Designing a minibinder for Cys-tRNA(Pro)/Cys-tRNA(Cys) deacylase

The surface of Cys-tRNA(Pro)/Cys-tRNA(Cys) deacylase covered by this binder spans a strand and its neighbouring loops and helices. It mixes acidic and basic side chains with nonpolar ones such as methionine, proline and leucine. The binder, 64 residues long, meets it with two helices.

Target sequence: MTPAINLAKKKKTPHKVHQYKHDPNNQNFGLEAVEALGQDPNCVFKTLLFCLDGQDKNLAVAVIPVNEKLNLKLAAKAAKGKKAEMADPNIAQKTTGYIVGGISPLGQKKALPTFIHSSALTLETMCVSAGKRGLEIELAPNDLATLCRAQFVDLCLSAE

Starting binder: SRALRRFLRHLRRFLPEFFREEGRDLLPGHPRREEVREQFRATVAQLFENFLVDLEQELEEEQQ

Structure prediction before any mutation:
Amino acid sequence: MTPAINLAKKKKTPHKVHQYKHDPNNQNFGLEAVEALGQDPNCVFKTLLFCLDGQDKNLAVAVIPVNEKLNLKLAAKAAKGKKAEMADPNIAQKTTGYIVGGISPLGQKKALPTFIHSSALTLETMCVSAGKRGLEIELAPNDLATLCRAQFVDLCLSAE
Amino acid sequence: SRALRRFLRHLRRFLPEFFREEGRDLLPGHPRREEVREQFRATVAQLFENFLVDLEQELEEEQQ
Repeated sequence: MTPAINLAKKKKTPHKVHQYKHDPNNQNFGLEAVEALGQDPNCVFKTLLFCLDGQDKNLAVAVIPVNEKLNLKLAAKAAKGKKAEMADPNIAQKTTGYIVGGISPLGQKKALPTFIHSSALTLETMCVSAGKRGLEIELAPNDLATLCRAQFVDLCLSAE
Repeated sequence: SRALRRFLRHLRRFLPEFFREEGRDLLPGHPRREEVREQFRATVAQLFENFLVDLEQELEEEQQ
């Protein structure tokens, strides 16, 4: 039982937990989850931390599709910062209480500004890590946003 | 490059701390050995991916 799953249960949020056996040698965490769950890559999201204004401890959370890349200008705009850069993984782990490869936007040790890429609004449900490699939680996008106090915003460049 | 300097700074911080805290668990026969090896690989992979994302942003800024 992880903090992410405990939070969803405590709040009685409709959700589904998926578990799969992960390959410890596979470093493509999000793609591995997509393959194991047999879901549309657009419905499986990865959780990334970024820092603002050159300050390693001024962290925020981006939740984006596993097949997309975070656009740092959009991330900075969303968090109302001047500049965004990818977070130091050690600081991300210590701050969130999760380990790299399994960071969940739910149940983090410290509340951080959290942003979900706007494509989530087109989905009935989405999957994010539940706090371990091989453990995913599926829930409605608006429920995720409520649980982690997130805003929906563009974080990835649109094809259109 | 700023992206390269960040990557190297994060890597230089990570490696000594990791081996100080987890190094004994890497010894053959230790019950956590495979877990610790997996965590090392995952962190290094994330550091490299972070570098690529930071670098792409830096290069786009230089083209403007």

All structures and outcomes here are computed from the predicted interface, not measured. Each mutant is made from, and compared with, the best design so far, called the parent. Residues belong to the binder unless marked as the target's.

1. Two mutations are made in helix 2, E38K and L47F, and predicted binding declines. E38 hydrogen-bonds to target H22 and forms a salt bridge with target R133. Lysine loses both, keeping only contact with target P24, while F47 rests on target P89 as leucine does. The charge reversal is the likelier cause, though it is not tested alone.

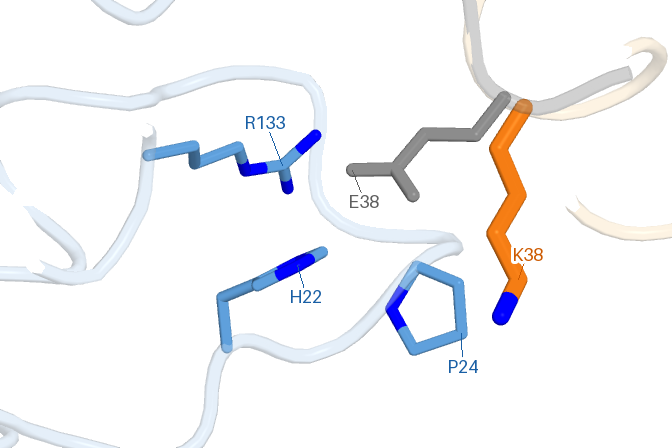
E38K beside target H22, P24 and R133, with the old side chain gray, the new one orange and target residues blue. Dashes in these pictures mark polar contacts in a single prediction; the text goes by what most predictions agree on, which may be fewer bonds.

2. For E38L with R41P, the predicted result is a large loss relative to the parent. The mutant cannot be placed reliably, so its contacts are unknown. Leucine lacks the polar group of E38, and proline cannot replace the hydrogen bond from R41 to target N25. Proline may also distort helix 2.

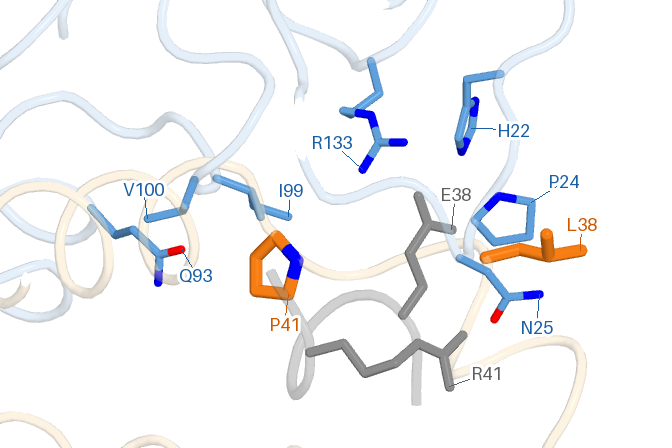
E38L and R41P, overlaid on the parent's pose, near target H22, P24, N25 and R133.

3. Predicted affinity after R2D and Q46F is greatly reduced, and the binding position becomes uncertain. In helix 1, R2 lies near the like-charged target K83, so aspartate might seem welcome. In helix 2, Q46 fits against target P89 and V100, where a rigid ring may sit poorly. The two effects cannot be separated.

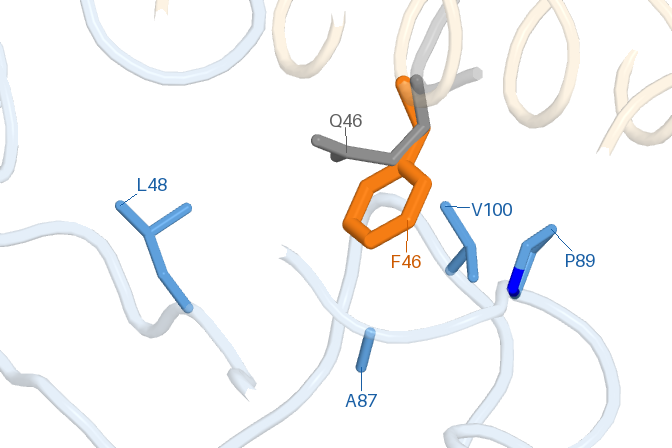
Q46F with target L48, A87, P89 and V100.

4. Judged against the parent, R41Q with E61D confers improved predicted binding. Q41 gives up the hydrogen bond to target N25 and only grazes that loop. Further along helix 2, D61 forms a salt bridge with target K73, which E61 hardly contacts, and R2 gains one with target E85. These new charge pairs plausibly outweigh the lost bond. Both mutations are carried forward.

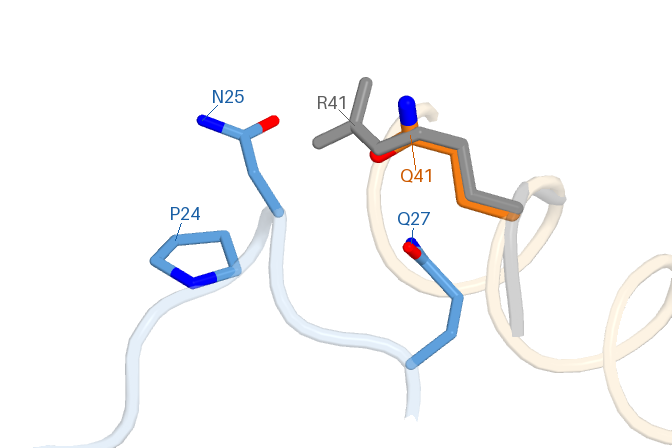
R41Q beside target P24, N25 and Q27.

5. The mutant carrying H10N, R37L, A42F and Q57K is modelled as a severely compromised binder, with no dependable placement. In the parent, H10 touches target D88, R37 hydrogen-bonds to target N25, A42 meets target F29, and Q57 lies against target L72 and K73. Crowding by F42, the lost hydrogen bond, or repulsion between K57 and target K73 could each contribute.

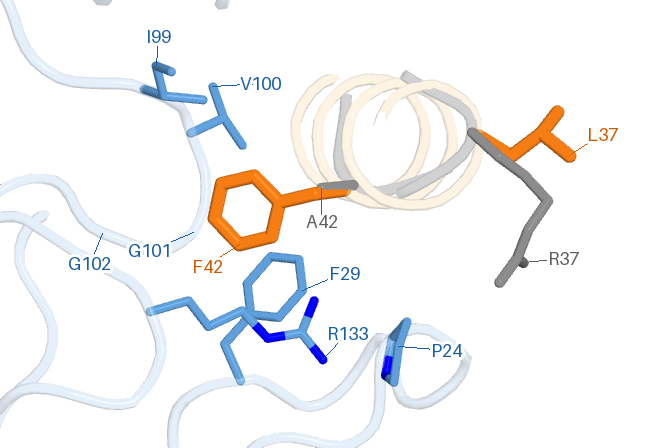
A42F and R37L, overlaid on the parent's pose, near target P24, F29, I99 and R133.

6. Put simply, H10W, R13P, V53Q and D54E are predicted to make the binder stick far less tightly. No clear pose emerges. Proline cannot make the salt bridges from R13 to target D56 and D88, and may kink helix 1. Glutamine puts a polar group where V53 meets target K69, L72 and M86, while tryptophan and glutamate enlarge residues already touching the target.

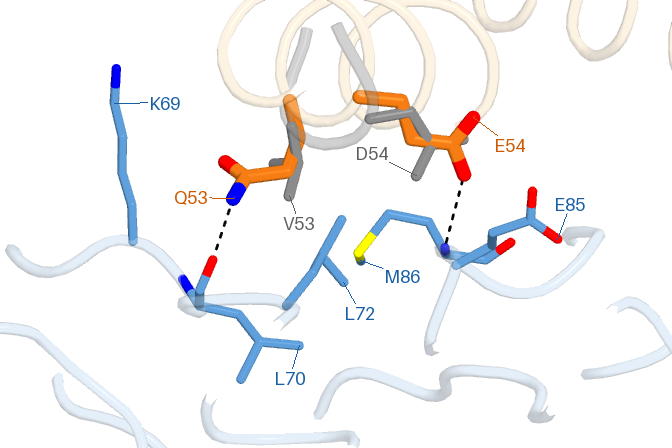
V53Q and D54E with target K69, L72, E85 and M86.

7. The mutations R13Q, N50H, D54G and E56D bring a steep decline in predicted binding, leaving the new contacts unresolved. In the parent, N50 and D54 hydrogen-bond to the backbone of target A87 and M86, respectively, and E56 pairs with target K69. Backbone bonds demand precise geometry, so disturbing them while removing the charge of R13 is probably costly.

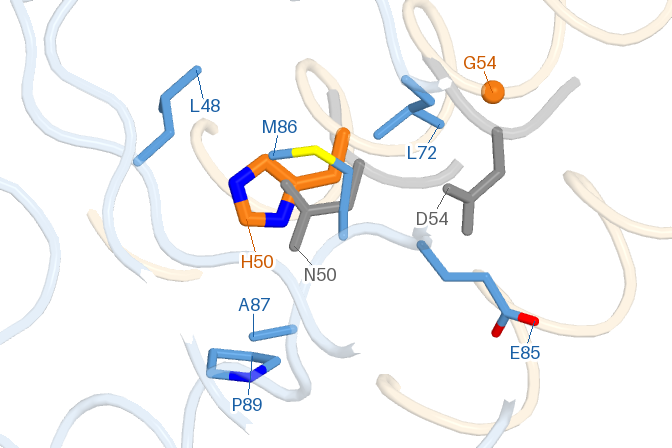
N50H and D54G near target E85, M86, A87 and P89.

8. For R9H with D54W, the computed result is a large loss, with no trustworthy pose. Histidine, shorter and mostly neutral, is unlikely to keep the salt bridge from R9 to target D56. Tryptophan is bulky, and its side chain cannot accept a hydrogen bond from the backbone of target M86 as aspartate can.

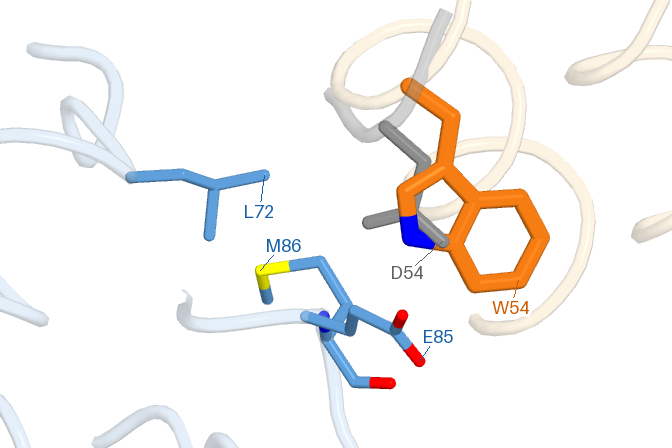
D54W with target L72, E85 and M86.

9. Expected affinity after H10N, Q41T, Q46V and N50L is sharply reduced, and the complex is too uncertain to read. Leucine lacks the amide with which N50 bonds to target A87, and valine may not reach target P89 and V100 as Q46 does. The shorter side chains at 10 and 41 may also matter.

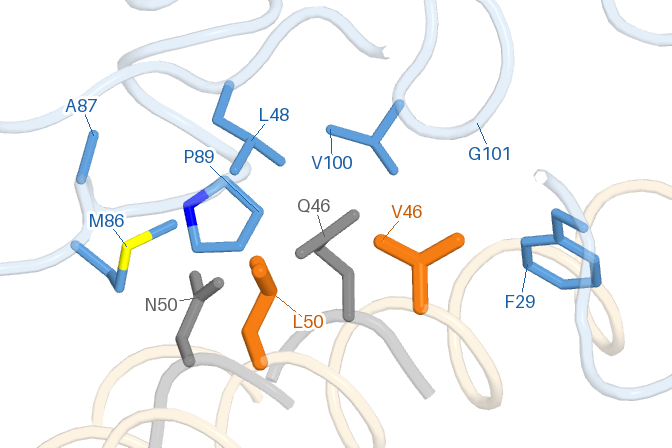
Q46V and N50L near target M86, A87, P89 and V100.

10. Against the parent, R13M, F14L, Q57S and D61N confer diminished predicted binding. M13 loses the salt bridges to target D56 and D88. S57 keeps target L72 but releases target K73, whose salt bridge to position 61 becomes a hydrogen bond. L14, like F14, only brushes target N90. Although D54 gains contact with target E85, the lost charge pairs probably dominate.

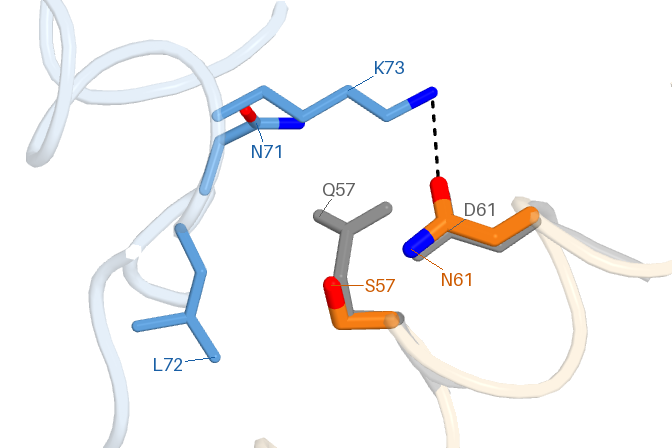
Q57S and D61N with target N71, L72 and K73.

11. The mutant with L47A and D54N is modelled as a weaker binder. Yet A47 still touches target P89, N54 keeps the backbone bond to target M86 and adds contact with target E85, and H10 gains a hydrogen bond to target D88. These contacts do not explain the decline.

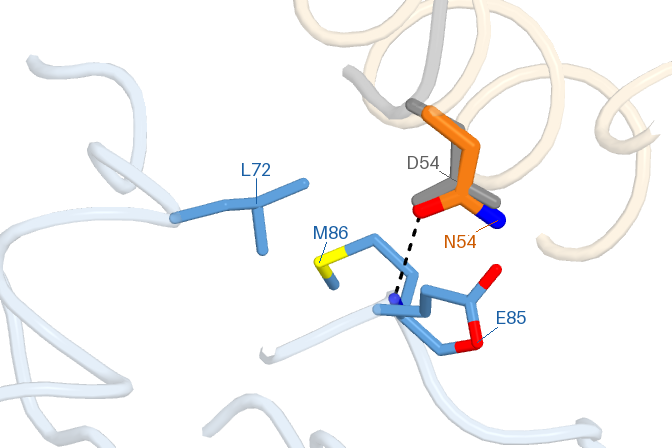
D54N beside target L72, E85 and M86.

12. Together, H10I, T43V, L47A and E62A are predicted to make the binder stick more tightly. I10 and A47 keep their predecessors' contacts with target D88 and P89, respectively. V43 skims target P89 and Q93, and position 62 has no lasting contact before or after. D54 gains target E85, while A42 loses target F29. The contacts offer no clear explanation, though alanine's preference for helices may help. All four mutations are carried forward.

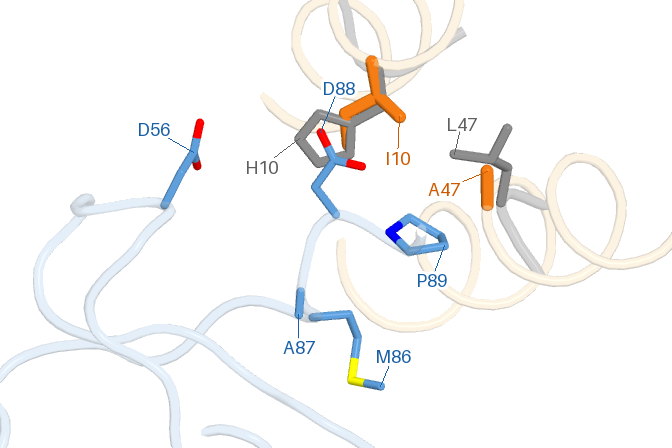
H10I and L47A near target D56, D88 and P89.

13. The mutations I10L and V43L are made, and predicted binding declines. L10 still meets target D88. L43 settles against target P89, Q93 and V100, and A42 regains target F29, but A47 loses target P89. The larger residue at 43 may shift helix 2, so added contact need not mean a better fit.

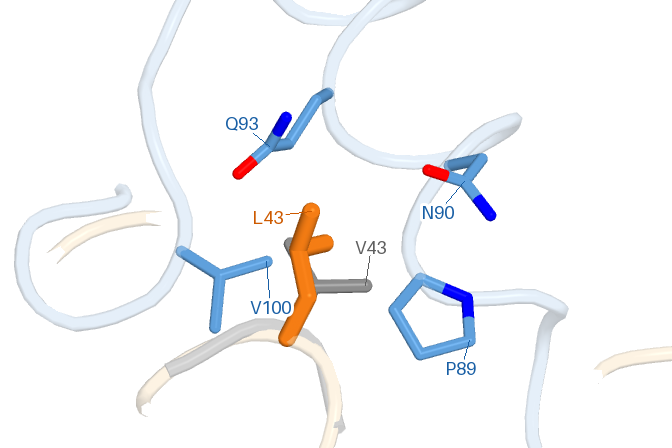
V43L with target P89, N90, Q93 and V100.

14. For I10W with Q46Y, the predicted result is a loss. Y46 keeps contact with target P89 and V100. W10 leaves target D88 to touch target P89 and hydrogen-bond to target N90. Despite new packing by R2 and V43, helix 1 loses the links from R13 to target D56, F14 to target N90, and E17 to target K94. This suggests that tryptophan displaces the helix.

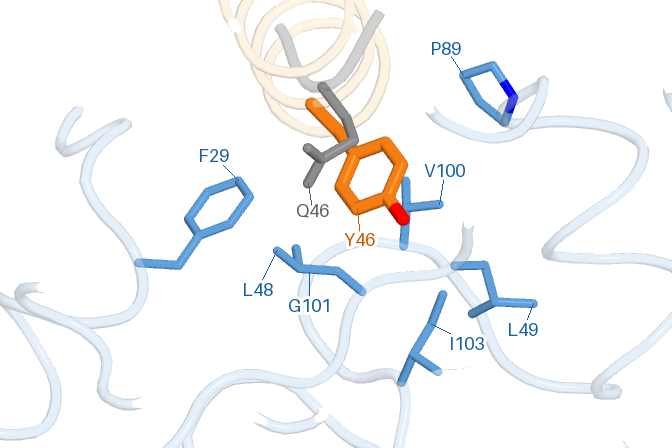
Q46Y among target F29, L48, P89 and V100.

15. Computed affinity after D54N and Q63A is about unchanged, and the parent is kept. N54 preserves contact with target E85 and the backbone bond to target M86. Position 63 stays off the interface, and R6 loses its packing against target E85. In this setting, hydrogen bonding at 54 seems to matter more than charge.

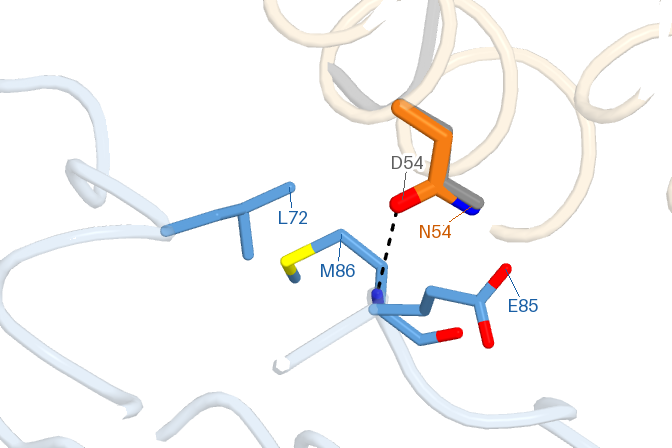
D54N with target L72, E85 and M86.

16. Judged against the parent, R6G, I10W, Q39R and N50W confer greatly diminished predicted binding. Glycine erases the salt bridges from R6 to target D56 and E85, and its backbone bond to target M86. W50 spreads over target M86, A87 and P89 but loses the backbone bond, while A47, D54 and Q57 each shed packing. New hydrogen bonds from W10 to target D88 and from R39 to target Q93 apparently cannot compensate.

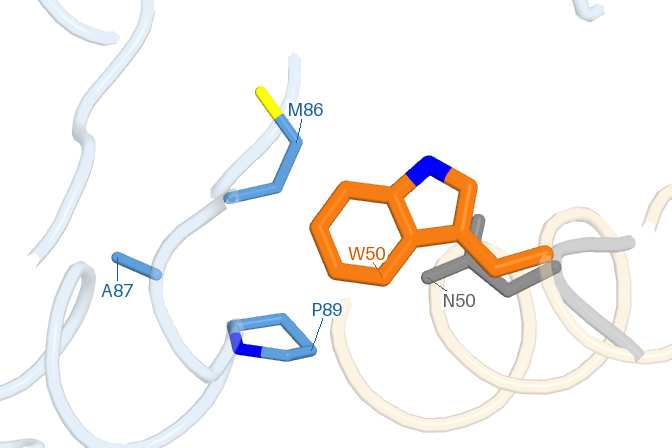
N50W near target M86, A87 and P89, with the parent overlaid on the mutant's pose.

The best design is mutant 12, which carries H10I, R41Q, T43V, L47A, E61D and E62A. It is predicted to bind far better than the starting design, and its interface is modelled with confidence.

Final binder: SRALRRFLRILRRFLPEFFREEGRDLLPGHPRREEVREQFQAVVAQAFENFLVDLEQELEDAQQ

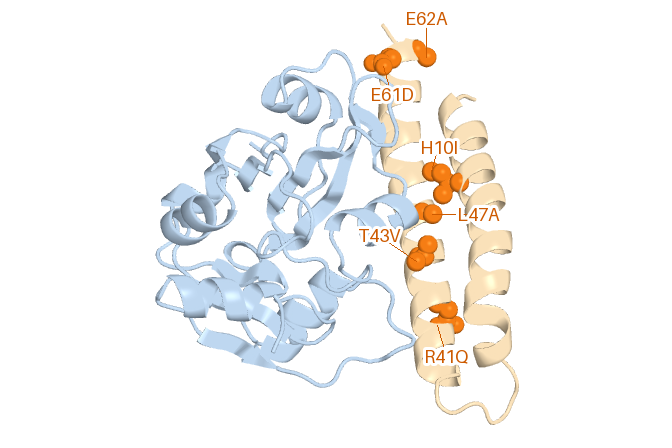
The final complex, with the target pale blue, the binder pale orange and side chains that differ from the start as orange spheres.

The predictions favor matched charges on both helices. In helix 1, R6 and R13 engage the acidic target residues D56, E85 and D88, and E17 pairs with target K94. In helix 2, E56 and D61 pair with target K69 and K73, and E38 hydrogen-bonds to target H22. At the centre, R6, N50 and D54 bond to the backbone of target M86 and A87. Compact polar side chains appear to suit 50 and 54, although asparagine at 54 occurs in one neutral mutant and one weaker one.

Around these bonds, the predictions favor modest side chains: I10 on target D88, Q46 and A47 on target P89, V53 and Q57 on target L72, and valine at 43. They disfavor mutants that strip charge pairs or backbone bonds, put proline or glycine in the helices, or add aromatic bulk at 10, 42, 46, 47, 50 or 54. Because every mutant combines mutations, each preference at a single position remains an inference.